Nanobody design against HspR, a MerR family transcriptional regulator

Target, HspR: MSHPIEYYEPVFTIGTIAKKIGVAVQTIRMYEQEGLIIPYKTETGRRMYSLFDLDRLACIRRMITEEGINIQGIKRIFSFIPCWEFKGGLDNDCLSCPAYYDALGPCWSLRNKGEKCLTEDCRQCEVYRLDFHCNKLKSVIFGHDDKHKEQK
Starting nanobody: QVQLVETGGGLVQAGGSLRLSCAASGNISRAVAVGWYRQAPGKQRELVAAILRSGVIYYADSVQGRFTISRDNAKNAVYLQMNSLTPEDTAVYFCNAIIPKSPGSPELERYWGQGTQVTVSS

Predicted starting complex, target first:
């Protein structure tokens, strides 16, 4: 029956998350509308959040408040994630996908994705869940952390 | 891969303080979450406090304002300062880390320490 809360397990309400981050509920809703976060929605349509969501929101807040990157800038950064590198390589489906050739925002916000991604639950996708949100994006994309570990 | 060892538990009177330490044998700087859980006799293990990758900290409502979690990446350690203890805080406290299976992977692996007993007497 009982288990420790898992990192991805959606157990917190929007009010709890807003309080922990120090923002209004409306700010979190706006981030959803802009495609910066994908909340879990229950069968009744209630938004629920995980520790991962809390972590992601904190990283987004740091980008905005400390690094001076506005929301459109964050969306453009997300548009550059080479999603094919994390999803089995570049294939013909990817070559025809706007995420590969011209999208200006995150792939999880696109309505005309390639066929293999069109029906995927983006909240659970490894591209959306990449550790790039917490000042690790360059390392994750280019593998720099592994190189530094080996020099130890 | 990663081994966690808790120290600092013991017997303390209500109103007292304890500081728990968790030493890791592997690098936990890559963890998406490090923290403390506790399990009282006959009860379920519950999350007490966690430090997430971003630096944001979660506290259970029952300990908010009394407990402080911290980490020292140079010492590869996590700490829990527990103040204003009550008998309801009596439990085995477990250090926990959640680490990606490989760099950048969304697949995670959870590591536990052996636990350290905290007993708060009235």
């Amino acid at each position: 029956m009982s288990h420790p809360i898992e990192y991805y397990e959606p157990v917190f309400t929007i009010g709890t998350i807003a309080k922990k981050i120090g923002v209004a509920v409306q700010t979190i809703r706006m981030y959803e509308q802009e495609g910066l976060i994908i909340p879990y929605k229950t069968e009744t349509g209630r938004r629920m959040y995980s520790l991962f969501d809390l972590d992601r929101l904190a990283c987004i807040r740091r980008m905005i408040t400390e690094e001076g990157i506005n929301i459109q800038g964050i969306k453009r950064i997300f548009s550059f994630i080479p999603c094919w590198e994390f999803k089995g390589g570049l294939d013909n489906d990817c070559l025809s996908c706007p995420a590969y050739y011209d999208a200006l925002g995150p792939c999880w916000s696109l309505r005309n994705k390639g066929e293999k991604c069109l029906t995927e639950d983006c909240r659970q996708c490894e591209v959306y869940r990449l550790d790039f949100h917490c000042n690790k994006l360059k390392s994750v994309i280019f593998g720099h952390d592994d190189k530094h570990k080996e020099q130890k | 891969q990663v081994q966690l060892v808790e120290t600092g538990g013991g017997l303390v009177q209500a109103g007292g303080s304890l500081r728990l330490s968790c030493a890791a044998s592997g690098n936990i700087s890559r963890a998406v979450a490090v923290g403390w859980y506790r399990q009282a006799p006959g009860k379920q293990r519950e999350l007490v406090a966690a430090i997430l990758r971003s630096g944001v900290i979660y506290y259970a409502d029952s300990v908010q304002g009394r407990f402080t979690i911290s980490r020292d990446n140079a010492k590869n350690a996590v700490y829990l300062q527990m103040n204003s203890l009550t008998p309801e805080d009596t439990a085995v406290y477990f250090c926990n880390a959640i680490i990606p299976k490989s760099p950048g992977s969304p697949e995670l692996e959870r590591y536990w320490g052996q636990g350290t007993q905290v007993t708060v007497s009235s």

Every structure and every ranking on this page was computed from predicted interfaces; none of it has been measured in the lab.

1. Round 1 combined two CDR3 mutations in the nanobody, G104R and P106S. In the starting design, G104 only grazed the target's V140, while P106 made a hydrogen bond through its own backbone to the target's Y8. The pair ranked higher than the starting design, so both mutations were carried forward. R104 now formed a salt bridge with the target's E85, lay against F86 and reached the backbone of I141. S106 kept the link to Y8 and added hydrogen bonds to E126, along with contact to R129. A likely reason is that a long, positively charged side chain suits the acidic E85 better than glycine, which has no side chain to offer.

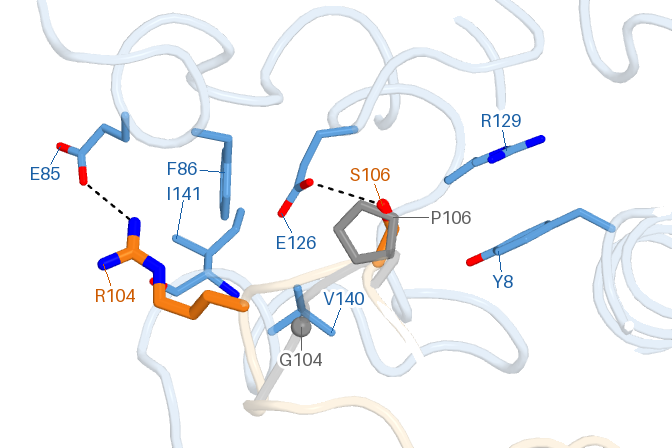
G104R and P106S with the target's Y8, E85, F86, E126, R129, V140 and I141; the old side chains are gray, the new ones orange and the target's residues blue. In every panel, a dashed line is a polar contact in that particular model; the description keeps to bonds found in a majority of the models.

2. Round 2 tried R30Y in CDR1 together with R104K in CDR3. R30 had no lasting contact with the target, whereas R104 held the salt bridge with E85, the contact with F86 and the hydrogen bond to the backbone of I141. The two mutations were predicted to be neutral, and the best design so far stayed as it was. Y30 settled against the target's H148, and K104 kept only F86 among its modelled contacts. Lysine carries the same positive charge as arginine, which may be why the loss of the drawn salt bridge cost so little.

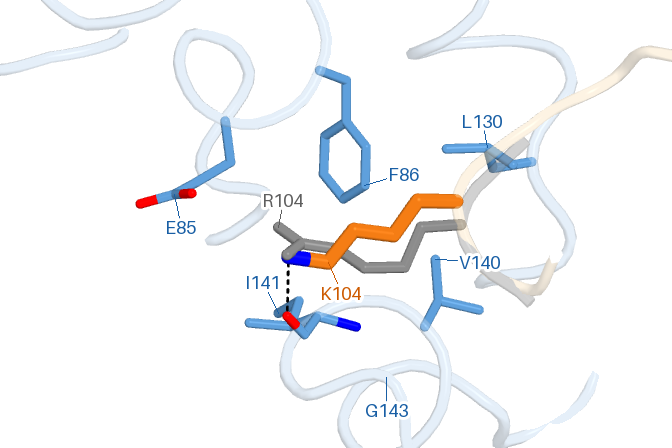
R104K with the target's E85, F86, L130, V140, I141 and G143.

3. Round 3 returned to CDR3 with S106Y/L108E. S106 was hydrogen-bonded to the target's Y8 and E126 and touched R129; L108 rested on the target's Y7 and Y8. This combination ranked lower, and neither mutation was kept. Y106 retained contact with E126 but lost the hydrogen bonds. E108 still lay on the two tyrosines, yet its negative charge now sat close to the target's E6. Repulsion between those like charges probably contributed, though the round cannot separate it from the change at 106.

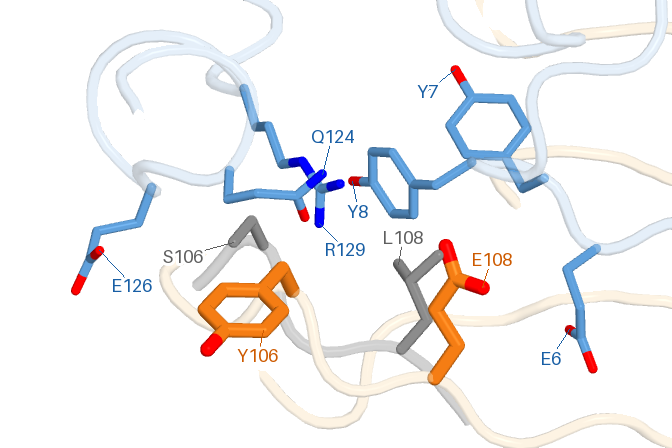
S106Y and L108E with the target's E6, Y7, Y8, Q124, E126 and R129.

4. Round 4 paired V56F in CDR2 with R110N in CDR3. V56 touched the target's L54 and A58, while R110 made a salt bridge with E6 and a hydrogen bond to the backbone of I5. Together the mutations were predicted to be advantageous, and both joined the best design so far. F56 covered K20 and I21 as well as L54 and A58, and the binder's D61 gained a salt bridge with K20. N110 did little more than brush E6. The larger aromatic ring probably buried more of this mostly greasy patch, enough to outweigh what was given up at 110.

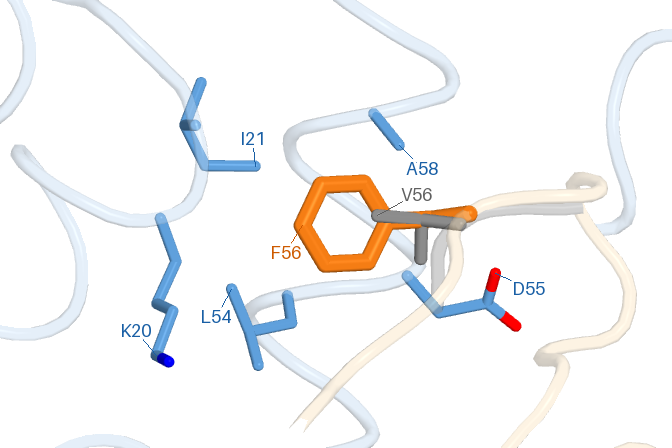
V56F with the target's K20, I21, L54, D55 and A58.

5. Round 5 brought together S29T, S54D and L108E. S29 had no lasting contact. S54 formed hydrogen bonds to the target's D55 through both backbone and side chain, and another through its backbone to R62. L108 again lay on Y7 and Y8. The trio was predicted to be strongly damaging and was dropped. D54 did gain a salt bridge with R62 and contact with H133, but its side chain no longer bonded to D55. E108 kept its tyrosines, while S106 lost its backbone hydrogen bond to Y8. Placing an acid at 54, beside the target's own D55, is a plausible cause, but E108 may share the blame.

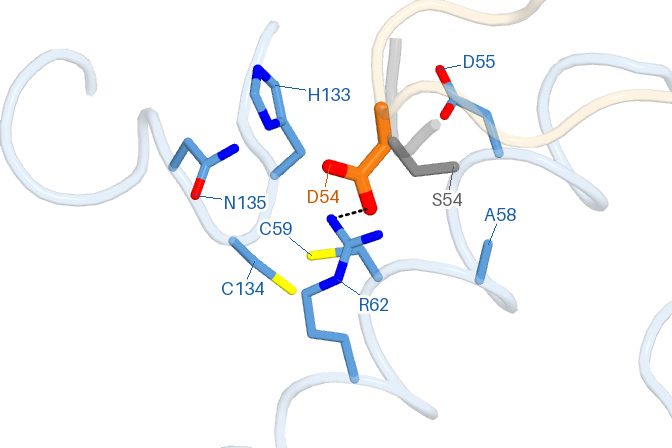
S54D with the target's D55, A58, C59, R62, H133, C134 and N135.

6. Round 6 changed V32Y in CDR1 and R53H/Y58I in CDR2. V32 touched the target's Y7, R53 made a salt bridge with D146, and Y58 sat against F12 and K20. The set ranked lower, leaving the best design so far unchanged. Y32 still met Y7, and H53 found several partners, including D55, D131 and C134. I58, however, touched only L54, and the binder's Y59 and D61 both lost their links to K20. The smaller, non-aromatic side chain at 58 probably covered this corner less well, although three mutations were in play.

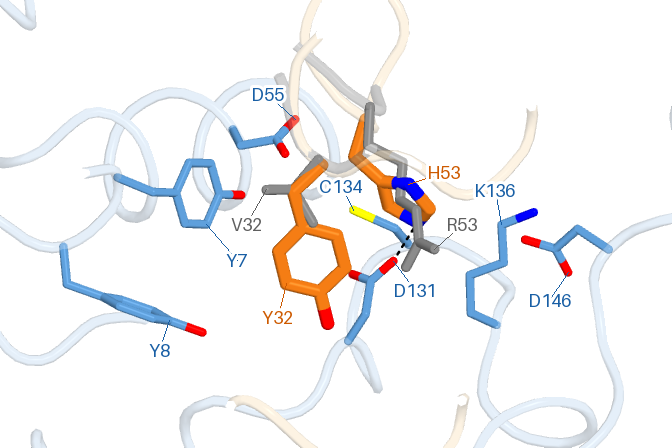
R53H and V32Y with the target's Y7, Y8, D55, D131, C134, K136 and D146.

7. Round 7 trimmed two CDR2 side chains with S54G/F56S. S54 held its hydrogen bonds to D55 and R62, and F56 covered the target's K20, I21, L54 and A58. The double mutation ranked far lower and was not kept. G54 preserved the backbone hydrogen bonds but had no side chain to make the other one to D55. S56 made only slight contact with L54, D55 and A58. Losing the bulk of the phenylalanine from a largely nonpolar patch is the likeliest reason, with the missing serine side chain a possible second.

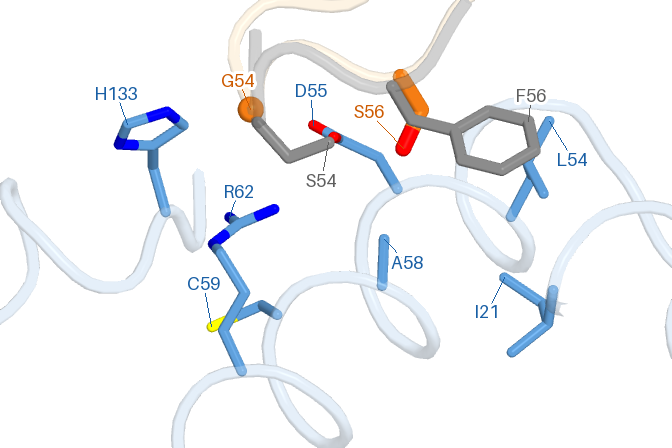
S54G and F56S with the target's I21, L54, D55, A58, C59, R62 and H133.

8. Round 8 tested A33L in CDR1 and S105R in CDR3. Both old residues sat at the margin: A33 came near the target's Y7, and S105 came near E126 and L130, neither with much contact. The pair was predicted to be tolerated, with no real change in rank, so the best design so far stood. L33 grazed L51 instead, and R105 stayed as loosely placed as the serine had been. Side chains that make so little contact probably have little influence, whatever their size or charge.

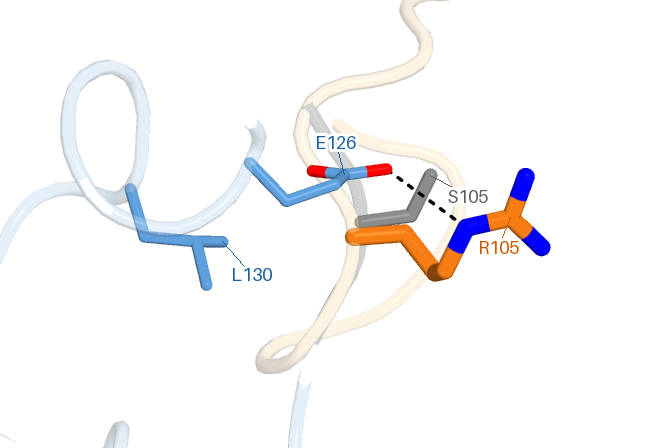
S105R with the target's E126 and L130.

9. Round 9 made three mutations, S54R, F56E and R104I. S54 and F56 held the contacts described in round 7, and R104 bridged to the target's E85 while touching F86 and G143. The combination was predicted to be highly deleterious and was discarded. The whole binder shifted on the target. R54 made a salt bridge with D55, E56 kept only L54 and A58, and I104 ended up beside S139 and H144. Y58, Y59 and D61 all lost their contacts with K20. A charged glutamate is a poor match for the nonpolar residues around 56, but the shift prevents any one mutation from being singled out.

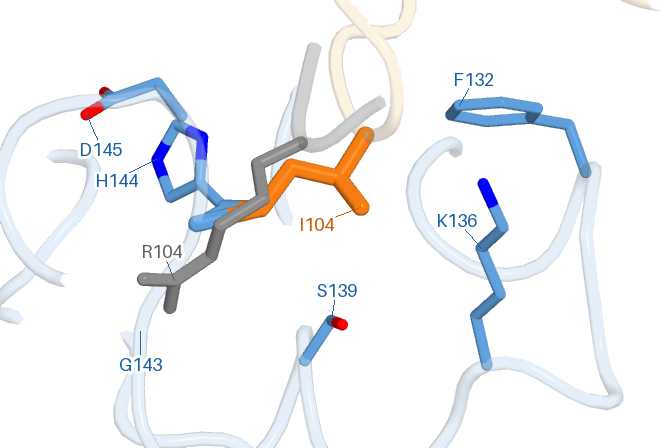
R104I, with the old binder laid onto the new pose, and the target's F132, K136, S139, G143, H144 and D145.

10. Round 10 altered CDR3 alone, with I98T, P100R and S105Q. I98 touched the target's Y7, P100 had no lasting contact, and S105 only skimmed E126 and L130. The three together ranked higher and were all carried forward. R100 lay against the target's D131 and made a hydrogen bond to the backbone of R129. T98 and Q105 had only slight contact, and the backbone of R53 gained a hydrogen bond to D55. The new positive charge next to the acidic D131 is the most visible gain, though the other two mutations were never tested apart from it.

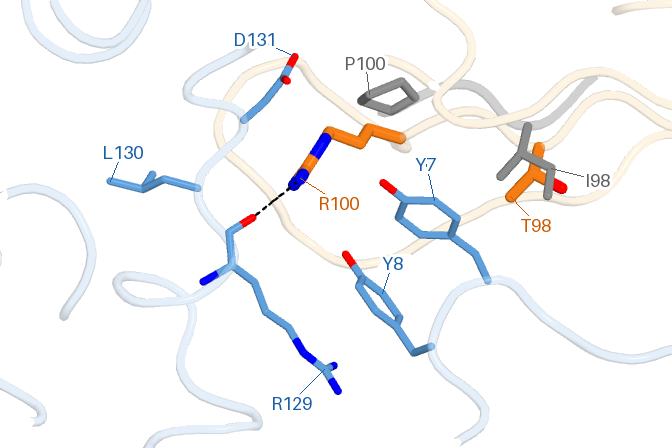
P100R and I98T with the target's Y7, Y8, R129, L130 and D131.

11. Round 11 combined L52H and Y59D in CDR2 with P103I in CDR3. L52 rested on the target's L51, L54 and D55, Y59 gave a backbone hydrogen bond to K20, and P103 merely skirted D131. The set ranked far lower, and nothing was kept. I103 gained a hydrogen bond between its backbone and that of D131, plus contact with V140, but the binder as a whole moved. H52 reached only L51, and D59 had no lasting contact. Replacing a greasy leucine with the more polar histidine probably weakened the grip on the two target leucines.

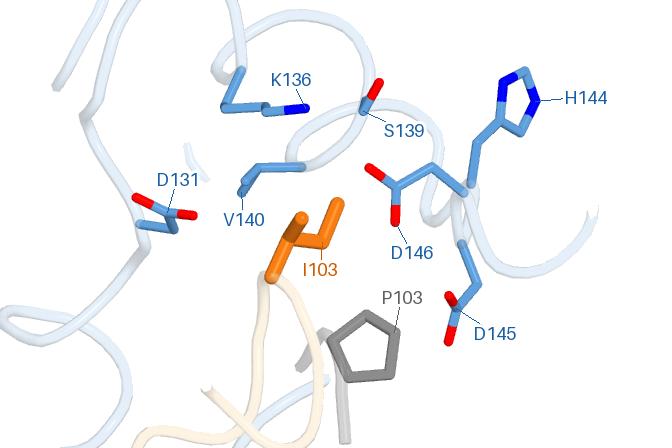
P103I with the target's D131, K136, S139, V140, H144, D145 and D146.

12. Round 12 tried L52Y/R104L. L52 held the same three target residues as before, and R104 had its salt bridge with E85 and its contact with F86. These mutations were predicted to be severely damaging, and the best design so far remained in place. The binder shifted again: Y52 turned to I5 and L51, losing L54 and D55, while L104 touched F86 and V140. Leucine cannot answer the charge of E85, which may explain part of the drop; the bulkier ring at 52 may explain the rest.

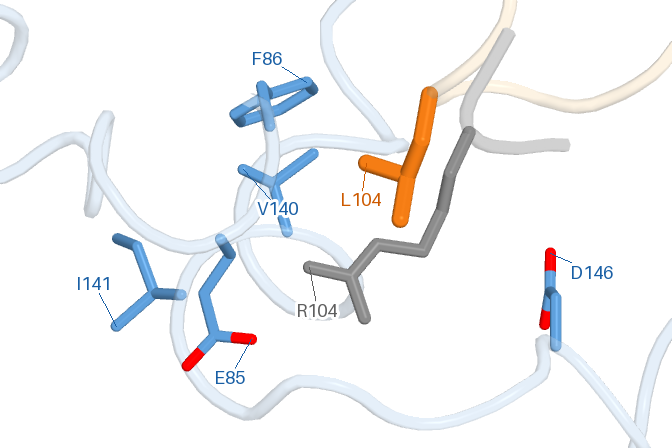
R104L with the target's E85, F86, V140, I141 and D146.

13. Round 13 put Y58I in CDR2 together with R100T in CDR3. Y58 now touched the target's F12, K20, L51 and L54, and R100 held D131 and the backbone of R129. The pair ranked lower and was set aside. I58 still met all four of its target residues, whereas T100 had no lasting contact at all. Losing the positive charge near D131 is the clearest difference, although the missing aromatic ring at 58 could also have mattered.

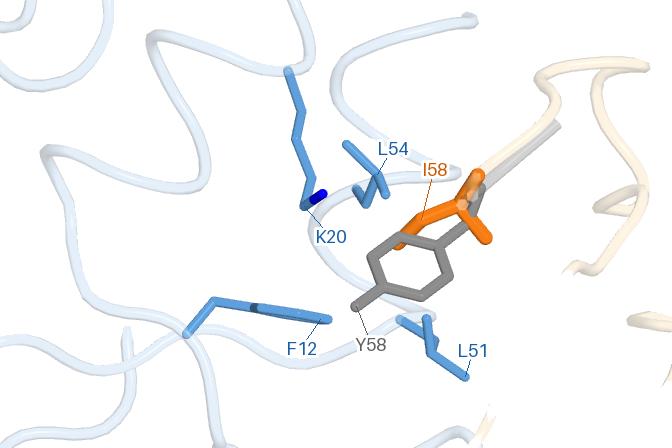
Y58I with the target's F12, K20, L51 and L54.

14. Round 14 tested A33L again, this time with P103R. A33 still only brushed the target's Y7, and P103 stayed at the edge of D131. The result was predicted to be neutral, so neither mutation was adopted. L33 made slight contact with L51, and R103 formed a hydrogen bond to the backbone of S139. The contacts do not show why this extra bond brought no gain.

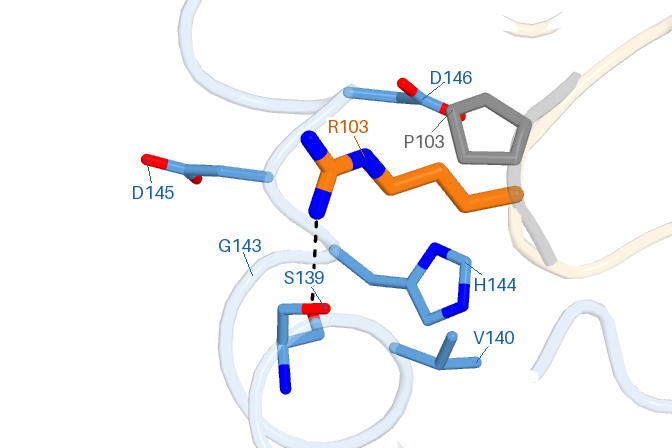
P103R with the target's S139, V140, G143, H144, D145 and D146.

15. Round 15 changed R53K, S54I and R104Y. R53 made a salt bridge with the target's D131, a backbone hydrogen bond to D55 and contact with H133. S54 and R104 held their usual partners, D55 and R62 for the first, E85 and F86 for the second. The trio ranked far lower and was rejected. K53 kept the salt bridge but came close to the target's positively charged K136. I54 lost every hydrogen bond and lay on A58 and C59, while Y104 kept F86 without the link to E85. Isoleucine's side chain cannot form hydrogen bonds, a likely handicap beside D55, but all three changes may have counted.

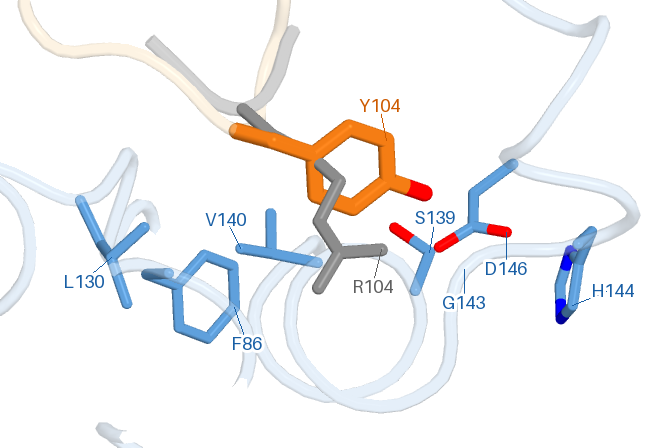
R104Y with the target's F86, L130, S139, V140, G143, H144 and D146.

16. Round 16 introduced two arginines in CDR2, L52R and Y59R. L52 lay on the target's L51, L54 and D55, and Y59 made its backbone hydrogen bond to K20. Both together were predicted to be extremely deleterious, and the best design so far was unchanged. The binder shifted, R52 kept only L51, and R59 had no lasting contact. A charged side chain is probably costly to place among the leucines at 52, and a second positive charge near K20 would not be expected to help.

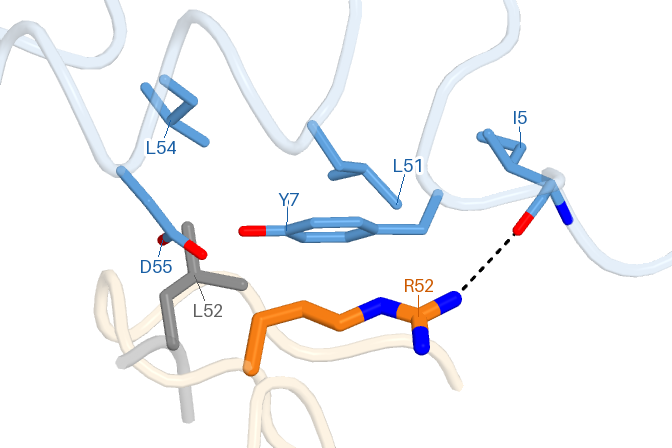
L52R with the target's I5, Y7, L51, L54 and D55.

17. Round 17 placed acids at two contact positions, Y58E in CDR2 and L108D in CDR3. Y58 touched F12, K20, L51 and L54, and L108 lay on Y7 and Y8. The pair ranked far lower and was not kept. E58 gained a salt bridge with K20 but lost F12, D108 held only Y8, and the binder shifted. One new salt bridge evidently did not make up for the rest, probably because both acids replaced side chains suited to nonpolar and aromatic neighbors.

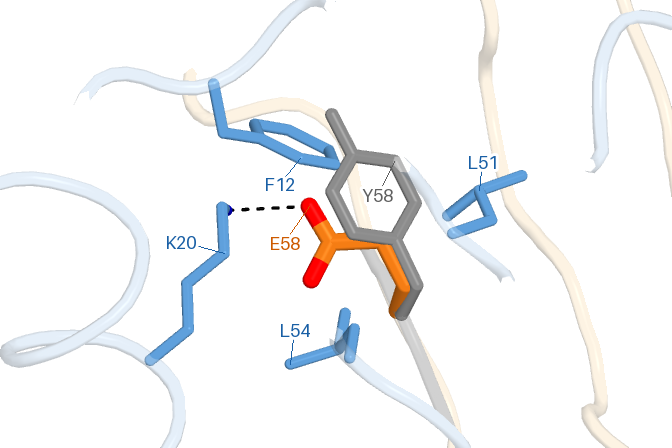
Y58E with the target's F12, K20, L51 and L54.

The best design overall was the one from round 10. It carries G104R, P106S, V56F, R110N, I98T, P100R and S105Q, and it ranked far higher than the starting design in the predictions.

Final nanobody: QVQLVETGGGLVQAGGSLRLSCAASGNISRAVAVGWYRQAPGKQRELVAAILRSGFIYYADSVQGRFTISRDNAKNAVYLQMNSLTPEDTAVYFCNATIRKSPRQSELENYWGQGTQVTVSS

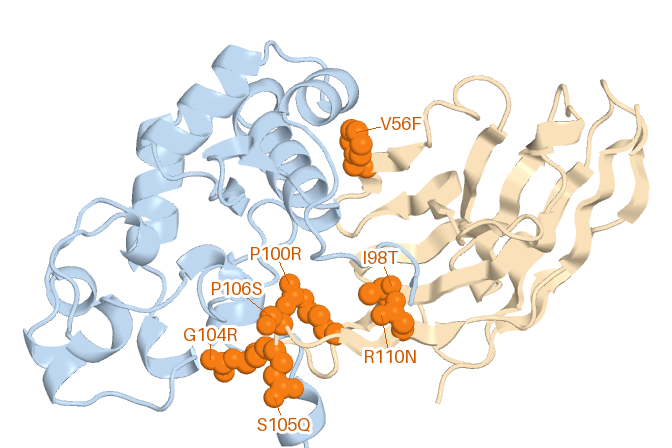
The whole final complex, with the target in pale blue, the binder in pale orange and the side chains that differ from the start as orange spheres.

What this target wants from a binder

The predictions favor a greasy, aromatic CDR2 set against the target's K20, I21, L51, L54 and A58. Position 52 looks best as leucine: histidine, tyrosine and arginine all appeared in rounds that ranked far lower, each time with a shifted pose. Position 56 favors phenylalanine over valine, with serine and glutamate faring badly. Position 58 favors tyrosine; isoleucine was in two losing rounds and glutamate in a worse one. Between them, position 54 seems to need serine, small and able to hydrogen-bond to D55, since aspartate, glycine, arginine and isoleucine all came up in rounds that fell far.

Around that core, the predictions favor positive charge facing the target's acids: R53 and R100 near D131, and arginine or lysine at 104 near E85. Isoleucine, leucine and tyrosine at 104 all coincided with large drops. Position 108 favors leucine against Y7 and Y8, and S106 adds hydrogen bonds to Y8 and E126.

The main thing to avoid is an acid at 54, 56, 58 or 108, even where it gains a salt bridge. Positions 30, 33, 103 and 105 have more freedom, at least for the tyrosine, leucine and arginine mutations that left the ranking unchanged. Nearly all these mutations were tested in company, so each preference is an inference from several rounds, not an isolated effect.